Mutations of a nanobody modelled against a TetR family regulator

The target was a TetR family transcriptional regulator from Actinomycetes, with the sequence: METSGGLREPKGGLRERKKEATRRALHEAAMRLAVEHGLDEVTVEAIADAAGVSRRTFSNYFGGKEEALLYSGEQRMRSLLETFEERPPDESSWTALRASFDAVHDQFGALDPQWAAQVRLARNHPSVLARQLAHYAGLERSLAELIAARDGLPPGGLRPRIMAGAFMTALRIASLTWIEEQPVRTMPDAVDEALTEIAREFR

The starting binder was a nanobody (VHH): EVQLVESGGGVVQPGGSLRLSCVASRIILGYNIMAWYRQTPGNQRDWLATITSRGRTNYADSVKGRFTVSRDNAKNTVYLQMNSLRPEDTALYYCRDLSNDYWGQGTLVTVSS

Predicted structure:
């Protein structure tokens, strides 16, 4: 029996889709309230009320308002890891990483203004920045282990860790450069330049 | 804070089977990669198997074909099915969250006549 079109069934059942919808509603409420009132004035209770759930239900999904604010960025980075995992095995890991960024940007690029807002929130609020940095450290470790698995290596190898670290550093610096240079430079152009620079020998 | 708790260890005869479980205490948001390791006294922990959030697996040569890692994300649980056990498989078995760098406490497997 052939799989028509090469598409796969969506992951997760109805229960998982409802959980994701609730996470998104909480995220959107958190972002709206933060823009409207300033982050310091936003409470977990206000976010839960705006999303139509109890505070207990909020706590089932997020540890606090900062995690709720960062949810869309987390989903973007999760998609990067999943896309990389699915890249053809005959591509080099570096080529697959670049292709994965492009595919994720094609999927999420309409949300670049929302991404820019999250970057600015982290810059202005240490509690948000701390959460974002912890999340990026986990993503970097995940990426290193996906590279290792793709290359047939056991966990913890130096080369996969260096490659993952270089890629994440390039993305971080490209994002900051893009924010500072808007509207002159697009996000994909900043990322492409940063990835090119990081591959050059420093003298 | 996430705690990982292994279970399912015990004493088994050579050629036997065991299934280990590793339960995470809290929902882990985002992508994670889980692994199994084992350790004999006086030695470093040896990597055995890795499983991604999407269920892709990788194995050390020493256990390939005999051990199978799987996961049930709804239960926050990772399993290690160990078949055709040998005396040299006697060890303390750990699960590890490679993405967040958490270790479990370990569960003892003894393979002896």
């Amino acid at each position: 029996m052939e799989t028509s079109g090469g598409l796969r069934e969506p992951k997760g059942g109805l229960r998982e889709r409802k959980k994701e919808a609730t996470r998104r509603a909480l995220h959107e409420a958190a972002m709206r309230l933060a823009v409207e009132h300033g982050l310091d004035e936003v409470t977990v209770e206000a976010i839960a009320d705006a999303a139509g759930v109890s505070r207990r239900t909020f706590s089932n999904y997020f540890g606090g308002k900062e995690e709720a604010l960062l949810y869309s960025g987390e989903q973007r980075m999760r998609s990067l890891l999943e896309t990389f995992e699915e890249r053809p095995p005959d591509e080099s890991s570096w080529t697959a990483l670049r292709a994965s960024f492009d595919a994720v940007h094609d999927q999420f690029g309409a949300l670049d203004p929302q991404w820019a807002a999250q970057v600015r929130l982290a810059r202005n609020h240490p509690s948000v920045l701390a959460r974002q940095l912890a999340h990026y450290a986990g993503l970097e470790r995940s990426l290193a282990e996906l590279i290792a698995a793709r290359d047939g290596l056991p966990p913890g190898g130096l080369r996969p860790r260096i490659m993952a670290g270089a890629f994440m550093t390039a993305l971080r610096i490209a994002s900051l450069t893009w924010i500072e240079e808007q509207p002159v430079r697009t996000m994909p152009d900043a990322v492409d330049e940063a990835l090119t620079e990081i591959a050059r020998e420093f003298r | 804070e996430v705690q990982l708790v292994e279970s399912g260890g015990g004493v088994v005869q050579p050629g036997g089977s065991l299934r280990l479980s590793c339960v995470a205490s809290r929902i882990i948001l985002g992508y994670n990669i889980m692994a199994w390791y084992r350790q004999t006294p006086g030695n470093q922990r040896d990597w055995l198997a890795t499983i991604t959030s999407r269920g892709r697996t990788n194995y050390a040569d020493s256990v390939k074909g005999r051990f199978t890692v799987s996961r049930d994300n709804a239960k926050n649980t990772v399993y290690l099915q160990m078949n055709s056990l040998r005396p040299e498989d006697t060890a303390l078995y750990y699960c590890r969250d490679l993405s967040n760098d958490y270790w479990g406490q370990g569960t003892l497997v003894t393979v002896s006549s």

The site spanned two helical stretches of the target, E74 to E85 and G138 to R150, and the loop from G152 to P155. It mixed charged side chains with nonpolar ones such as L81, L146 and two prolines. All structures and outcomes were computed, and none was measured in an experiment. Residues are numbered sequentially along each chain, without an antibody numbering scheme. Each variant was made from the best design at that point, called the parent, and compared with it.

Variant 1. S53R/R54G changed neighbouring CDR2 residues. S53 had no stable target contact, while R54 lay against target E82, E85 and E86, with a salt bridge to E86 and the positive K11 nearby. The pair was predicted to improve binding and was carried forward. G54 hydrogen-bonded to target E85 through its backbone, R53 sat near target R78, and binder R56 came to rest on target A149. Glycine may have let the loop settle closer, offsetting the lost salt bridge, but neither mutation was tested alone.

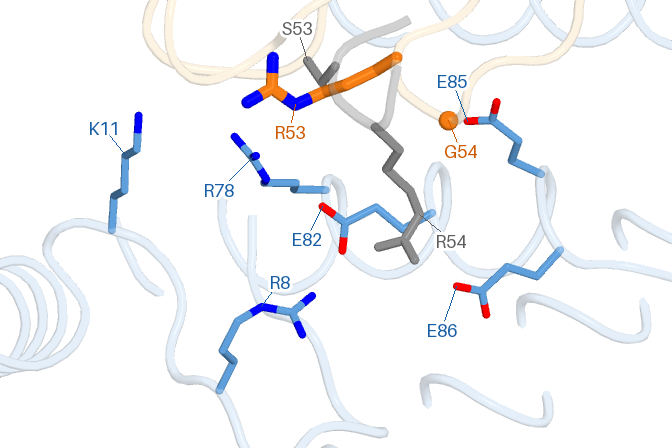
S53R/R54G with target R78, E82, E85 and E86, showing old side chains in gray, new ones in orange and target residues in blue. Throughout, dashed lines are the polar contacts of just the one model drawn; a bond that most other predictions lack is treated as absent in the text.

Variant 2. T52A/G55K also lay in CDR2. T52 hydrogen-bonded to target E85 and packed against E85 and L146, whereas G55 only grazed E85. Predicted affinity fell far below the parent's. No reliable binding pose emerged. Loss of the threonine hydroxyl or a bulky lysine in place of a flexible glycine could each have been responsible.

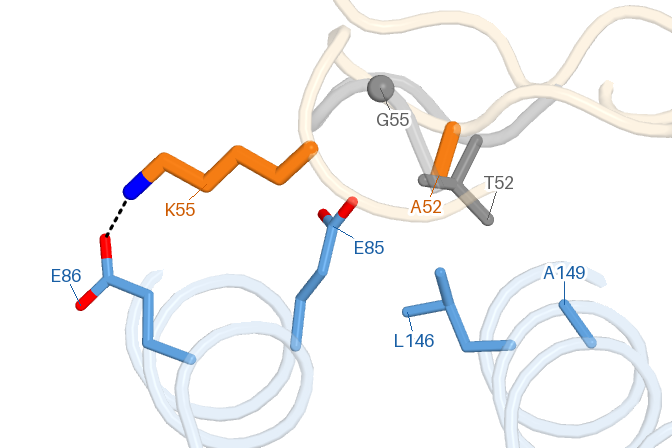
T52A/G55K with target E85, E86, L146 and A149.

Variant 3. G54S/L98R altered the glycine whose backbone bonded to target E85 and a CDR3 leucine resting on target E145 and P155. Carrying both, the nanobody was expected to bind much more weakly. S54 still bonded to E85 and R98 formed a salt bridge with E145, but the P155 contact disappeared, as did those of binder R56 and N58 with target A149, G152 and L153. Binder I27 and L29 now met target Y61 and F62, suggesting a shift in pose for which the salt bridge did not compensate.

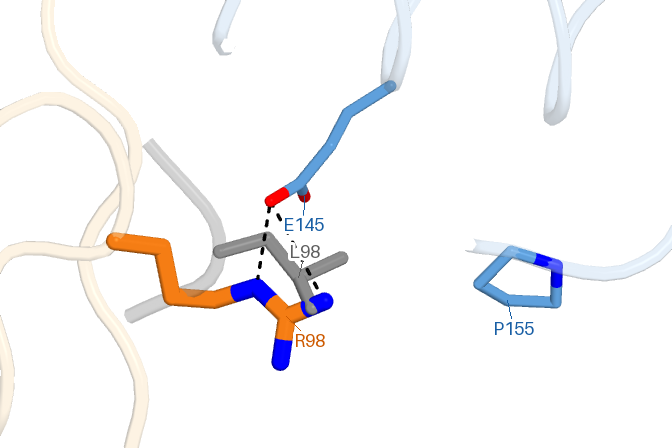
L98R with target E145 and P155.

Variant 4. L98H/S99Q replaced the same leucine and its CDR3 neighbour, which hydrogen-bonded to target S142 and, through its backbone, to R141. With these mutations, modelled affinity dropped sharply. The complex could not be placed with confidence. A polar ring at 98 or a longer side chain at 99 may have fitted poorly against the helix.

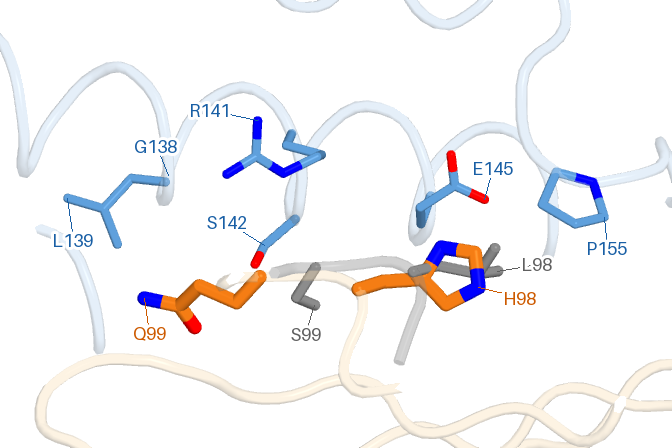
L98H/S99Q with target R141, S142, E145 and P155.

Variant 5. L98E changed only the leucine lying on target E145 and P155. In the prediction, it hurt binding severely. There was no dependable pose to inspect, but a carboxylate here would probably be repelled by E145 and offer a poor surface to the proline ring.

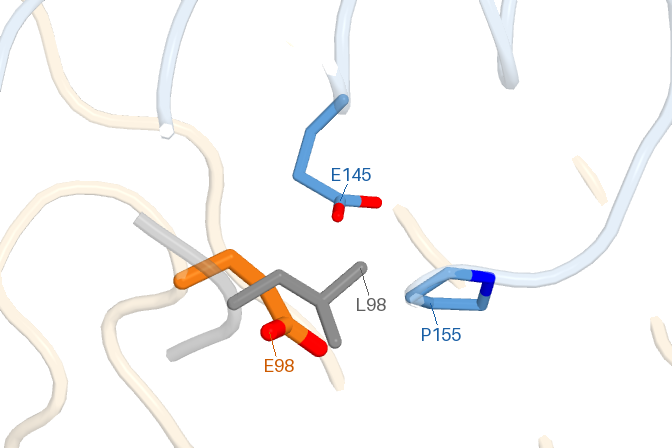
L98E with target E145 and P155.

Variant 6. Y31E removed a CDR1 tyrosine that packed against target L81, E82 and L146 and hydrogen-bonded to E85. The computed result was a loss of binding. E31 formed a salt bridge with target R78 but kept none of the tyrosine's contacts, and binder S99 lost its bond to target S142. One charge pair apparently could not replace a ring that bridged both helical stretches.

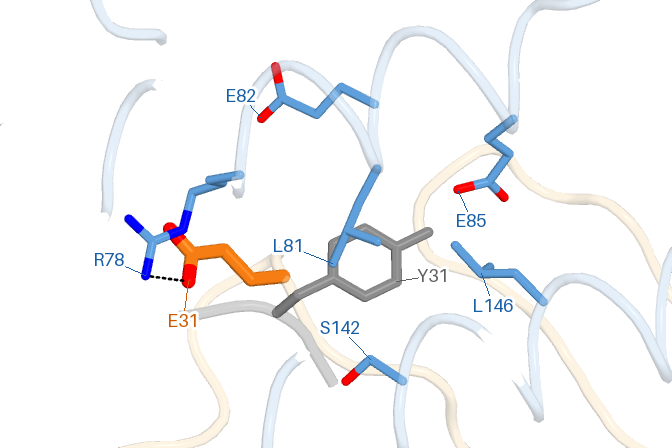
Y31E with target R78, L81, E82, E85 and L146.

Variant 7. R53Y replaced the CDR2 arginine that sat near the like charge of target R78. Predicted affinity declined from that of the parent. Y53 only brushed target R8, while binder Y31 lost its contacts with target E85 and L146. The new ring seemed to gain little for itself and may have unsettled the tyrosine in CDR1.

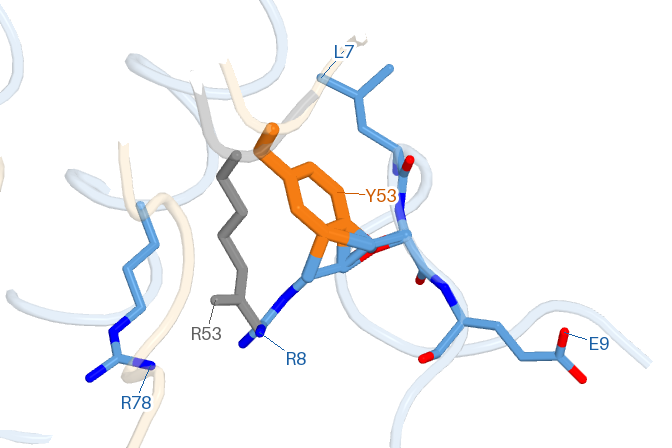
R53Y with target R8 and R78.

Variant 8. T52S/N58E changed the threonine on target E85 and L146, and a CDR2 asparagine that touched target G152 and hydrogen-bonded to the L153 backbone. This variant was modelled as a far weaker binder. It gave no trustworthy pose. Serine retains a hydroxyl but lacks threonine's methyl group, and glutamate cannot donate a hydrogen bond as asparagine can, so either mutation might have contributed.

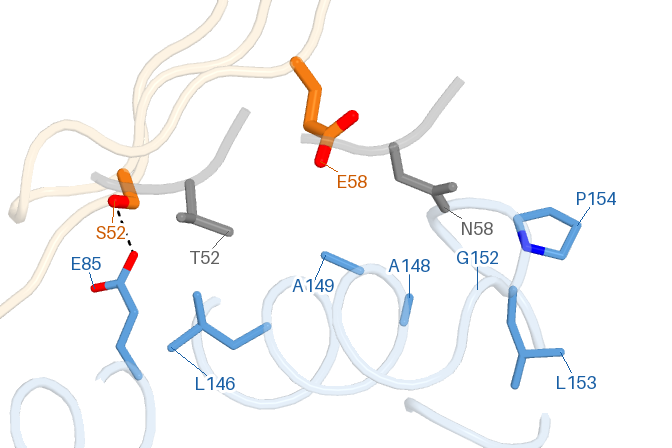
T52S/N58E with target E85, L146, G152 and L153.

Variant 9. R53E reversed the charge of the binder residue beside target R78. Computed affinity was essentially preserved, and the parent was retained. E53 made a salt bridge with R78, which also bonded to the backbone of binder G30. These additions brought no evident benefit, perhaps because water competes effectively for charges at the edge of an interface.

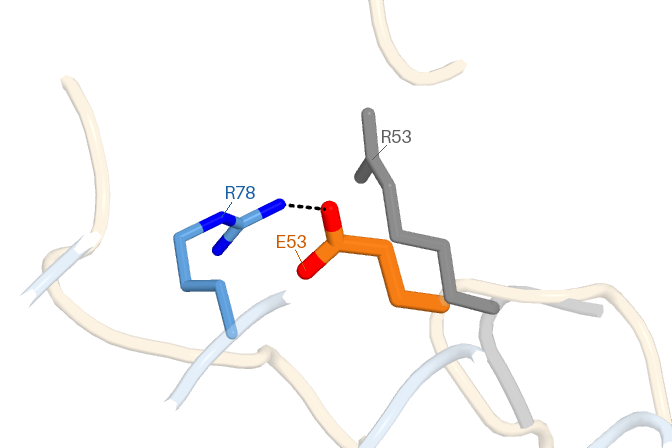
R53E with target R78.

Variant 10. T52N/S99Q altered the binder's hydrogen-bonding partners for target E85 in CDR2 and for R141 and S142 in CDR3. The combination appeared to harm predicted binding greatly. No convincing pose was found. Both amides can form hydrogen bonds, but they may have been too large or wrongly angled for positions held by short hydroxyl side chains.

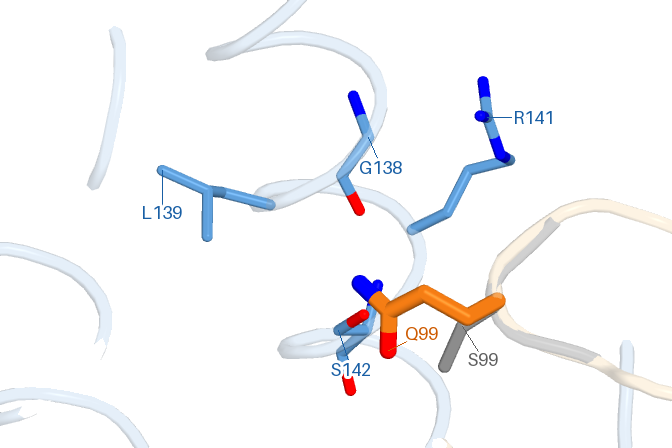
S99Q with target G138, R141 and S142, the variant laid onto the parent's pose.

Variant 11. L98M exchanged the branched leucine on target E145 and P155 for an unbranched nonpolar residue. A large loss of binding was predicted. M98 reached E145 but not P155, and binder Y31, I33 and W47 lost contact with target L146, E145 and P154, respectively. Binder I27 and L29 again met target Y61 and F62, and Y31 touched R78. Nonpolar character alone thus seemed insufficient, with leucine's shape probably helping to hold the pose.

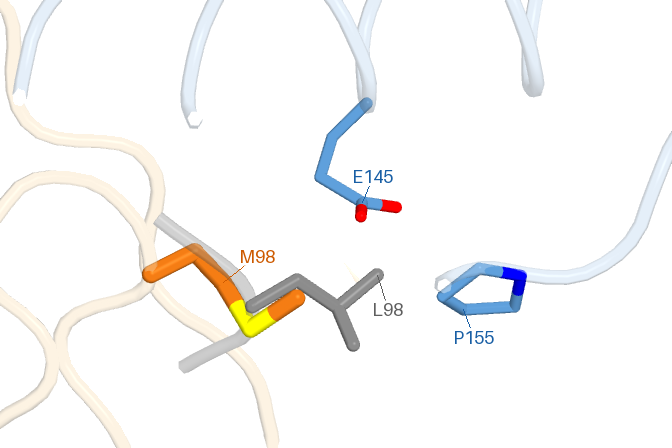
L98M with target E145 and P155.

Variant 12. Y31G/G54T removed the ring that lay on target L81, E82 and L146 and enlarged the glycine bonded to target E85. Expected affinity was lower than the parent's. G31 made no lasting contact. T54 kept the backbone bond and packed against E85, while binder R53 left target R78 to form a salt bridge and a backbone bond with E85. The missing ring was the likelier cause, given Y31E, although G54T could have contributed.

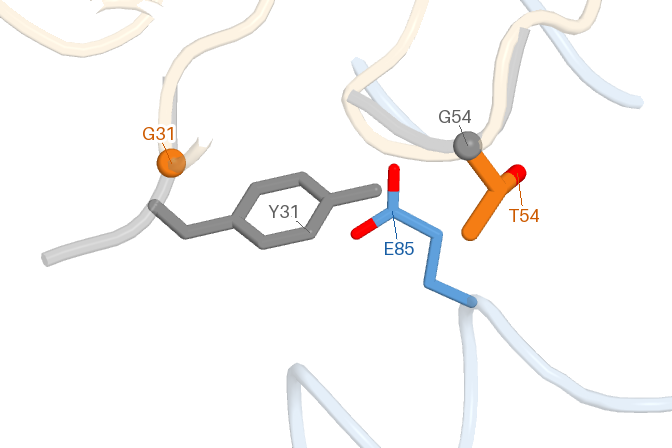
Y31G/G54T with target E85, the parent laid onto the variant's pose.

Variant 13. S99H enlarged the CDR3 serine bonded to target R141 and S142. Carrying it, the nanobody was predicted to be a much weaker binder. H99 nevertheless kept both bonds, added one to the backbone of target G138, and packed against G138, L139 and S142. Binder R53 was also no longer near target R78. These contacts did not explain the decline.

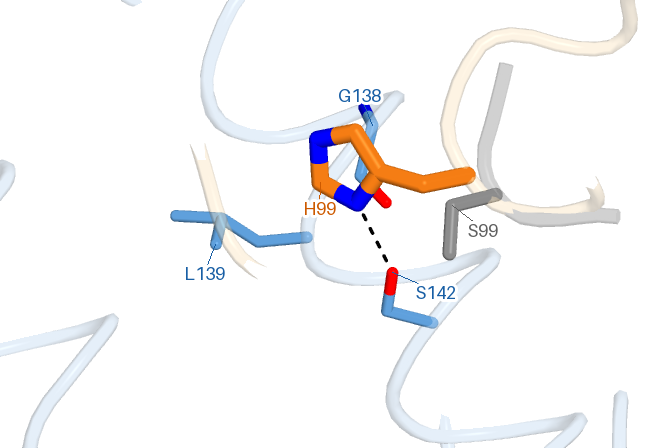
S99H with target G138, L139 and S142.

Variant 14. I33M/L98I changed a CDR1 isoleucine lying on target S142, E145 and L146, together with the leucine on E145 and P155. Modelled affinity fell steeply. The binding pose was left uncertain. Both mutations kept nonpolar character but altered branching, which again suggested a need for close shape matching, though their effects could not be separated.

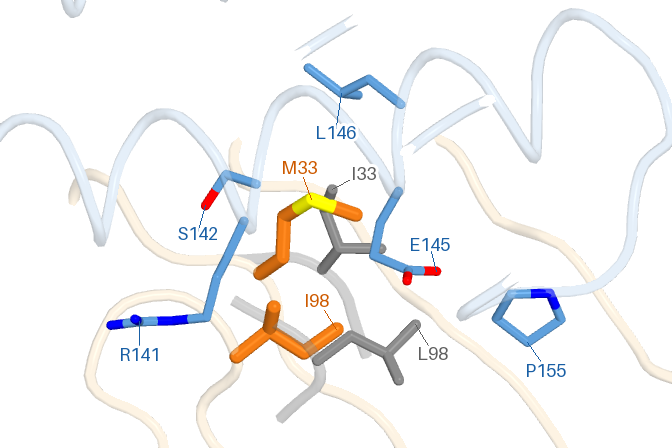
I33M/L98I with target S142, E145, L146 and P155.

Variant 15. T52R/R53Y replaced the threonine on target E85 and L146 and the arginine near target R78. The pair was computed to hurt binding badly. No credible pose was obtained. Because R53Y alone had cost less, T52R probably added to the damage, perhaps by crowding a space suited to threonine despite the nearby acidic E85.

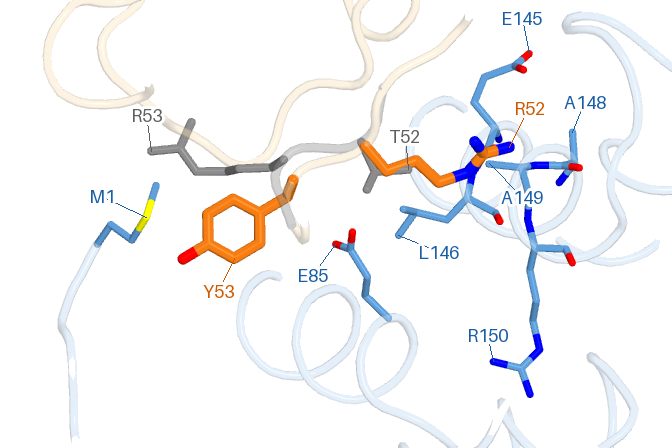
T52R/R53Y with target E85, L146 and A149, the variant laid onto the parent's pose.

Variant 16. Y31R put a positive side chain in place of the tyrosine on target L81, E82, E85 and L146. The predicted result was a large loss of binding. R31 paired with neither E82 nor E85 and only skimmed target E16. Binder S99 lost its bond to target S142, and binder R53 was no longer close to target R78. With neither charge able to substitute, the position appeared to depend on tyrosine's flat ring and hydroxyl.

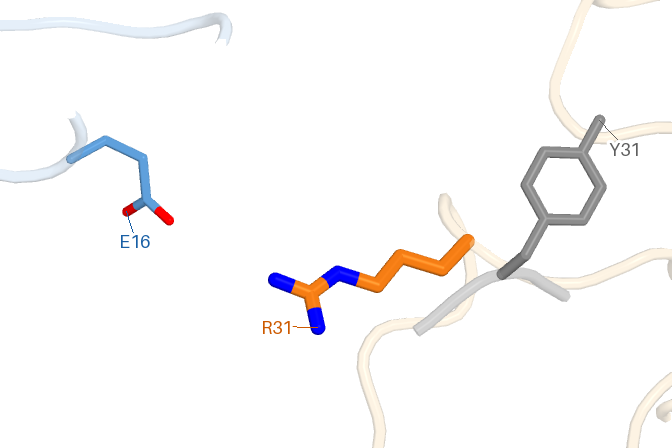
Y31R with target E16, the parent laid onto the variant's pose.

Variant 17. R56M changed a CDR2 arginine that lay against target A149 and R150, close to the latter's positive charge. Predicted affinity improved over the parent, and the mutation was kept. M56 retained both packing contacts and added one with target E85, while binder R53 ceased to lie near target R78. Methionine probably preserved the useful nonpolar length of arginine while removing its repulsion with R150.

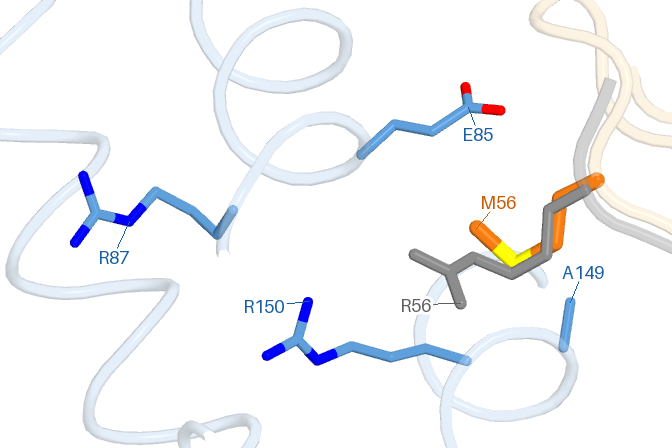
R56M with target E85, A149 and R150.

The best design overall carried S53R/R54G/R56M and was predicted to bind far better than the starting nanobody, with moderate confidence in the modelled interface. Its sequence was: EVQLVESGGGVVQPGGSLRLSCVASRIILGYNIMAWYRQTPGNQRDWLATITRGGMTNYADSVKGRFTVSRDNAKNTVYLQMNSLRPEDTALYYCRDLSNDYWGQGTLVTVSS

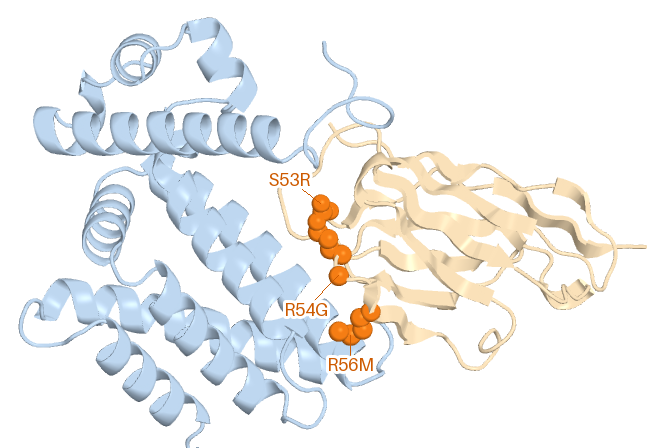
The final complex, with the target in pale blue, the binder in pale orange and the side chains that differ from the start as orange spheres.

For this target, the predictions favored shape-matched packing supported by hydrogen bonds. The clearest preferences in the binder were tyrosine at 31, spanning target L81, E82, E85 and L146; leucine at 98, on E145 and P155; and a small serine at 99, bonded to R141 and S142. In CDR2 they favored an uncharged methionine at 56 against target A149 and R150, and a backbone bond to E85 from position 54, where glycine arrived together with S53R. Binder T52 on target E85 and L146, I33 on the S142 to L146 helix, and N58 on the G152 to L153 loop also appeared worth keeping, although each was changed only in pairs. Framework W47 covered target P154 and P155 and was never varied.

Position 53 accepted arginine or glutamate about equally but fared worse with tyrosine. The predictions argued against charges at 31 or 98, larger residues at 99, a positive side chain beside target R150, and even conservative replacement of L98. Although the site offered many charged partners, no variant that added a salt bridge was predicted to bind better than its parent.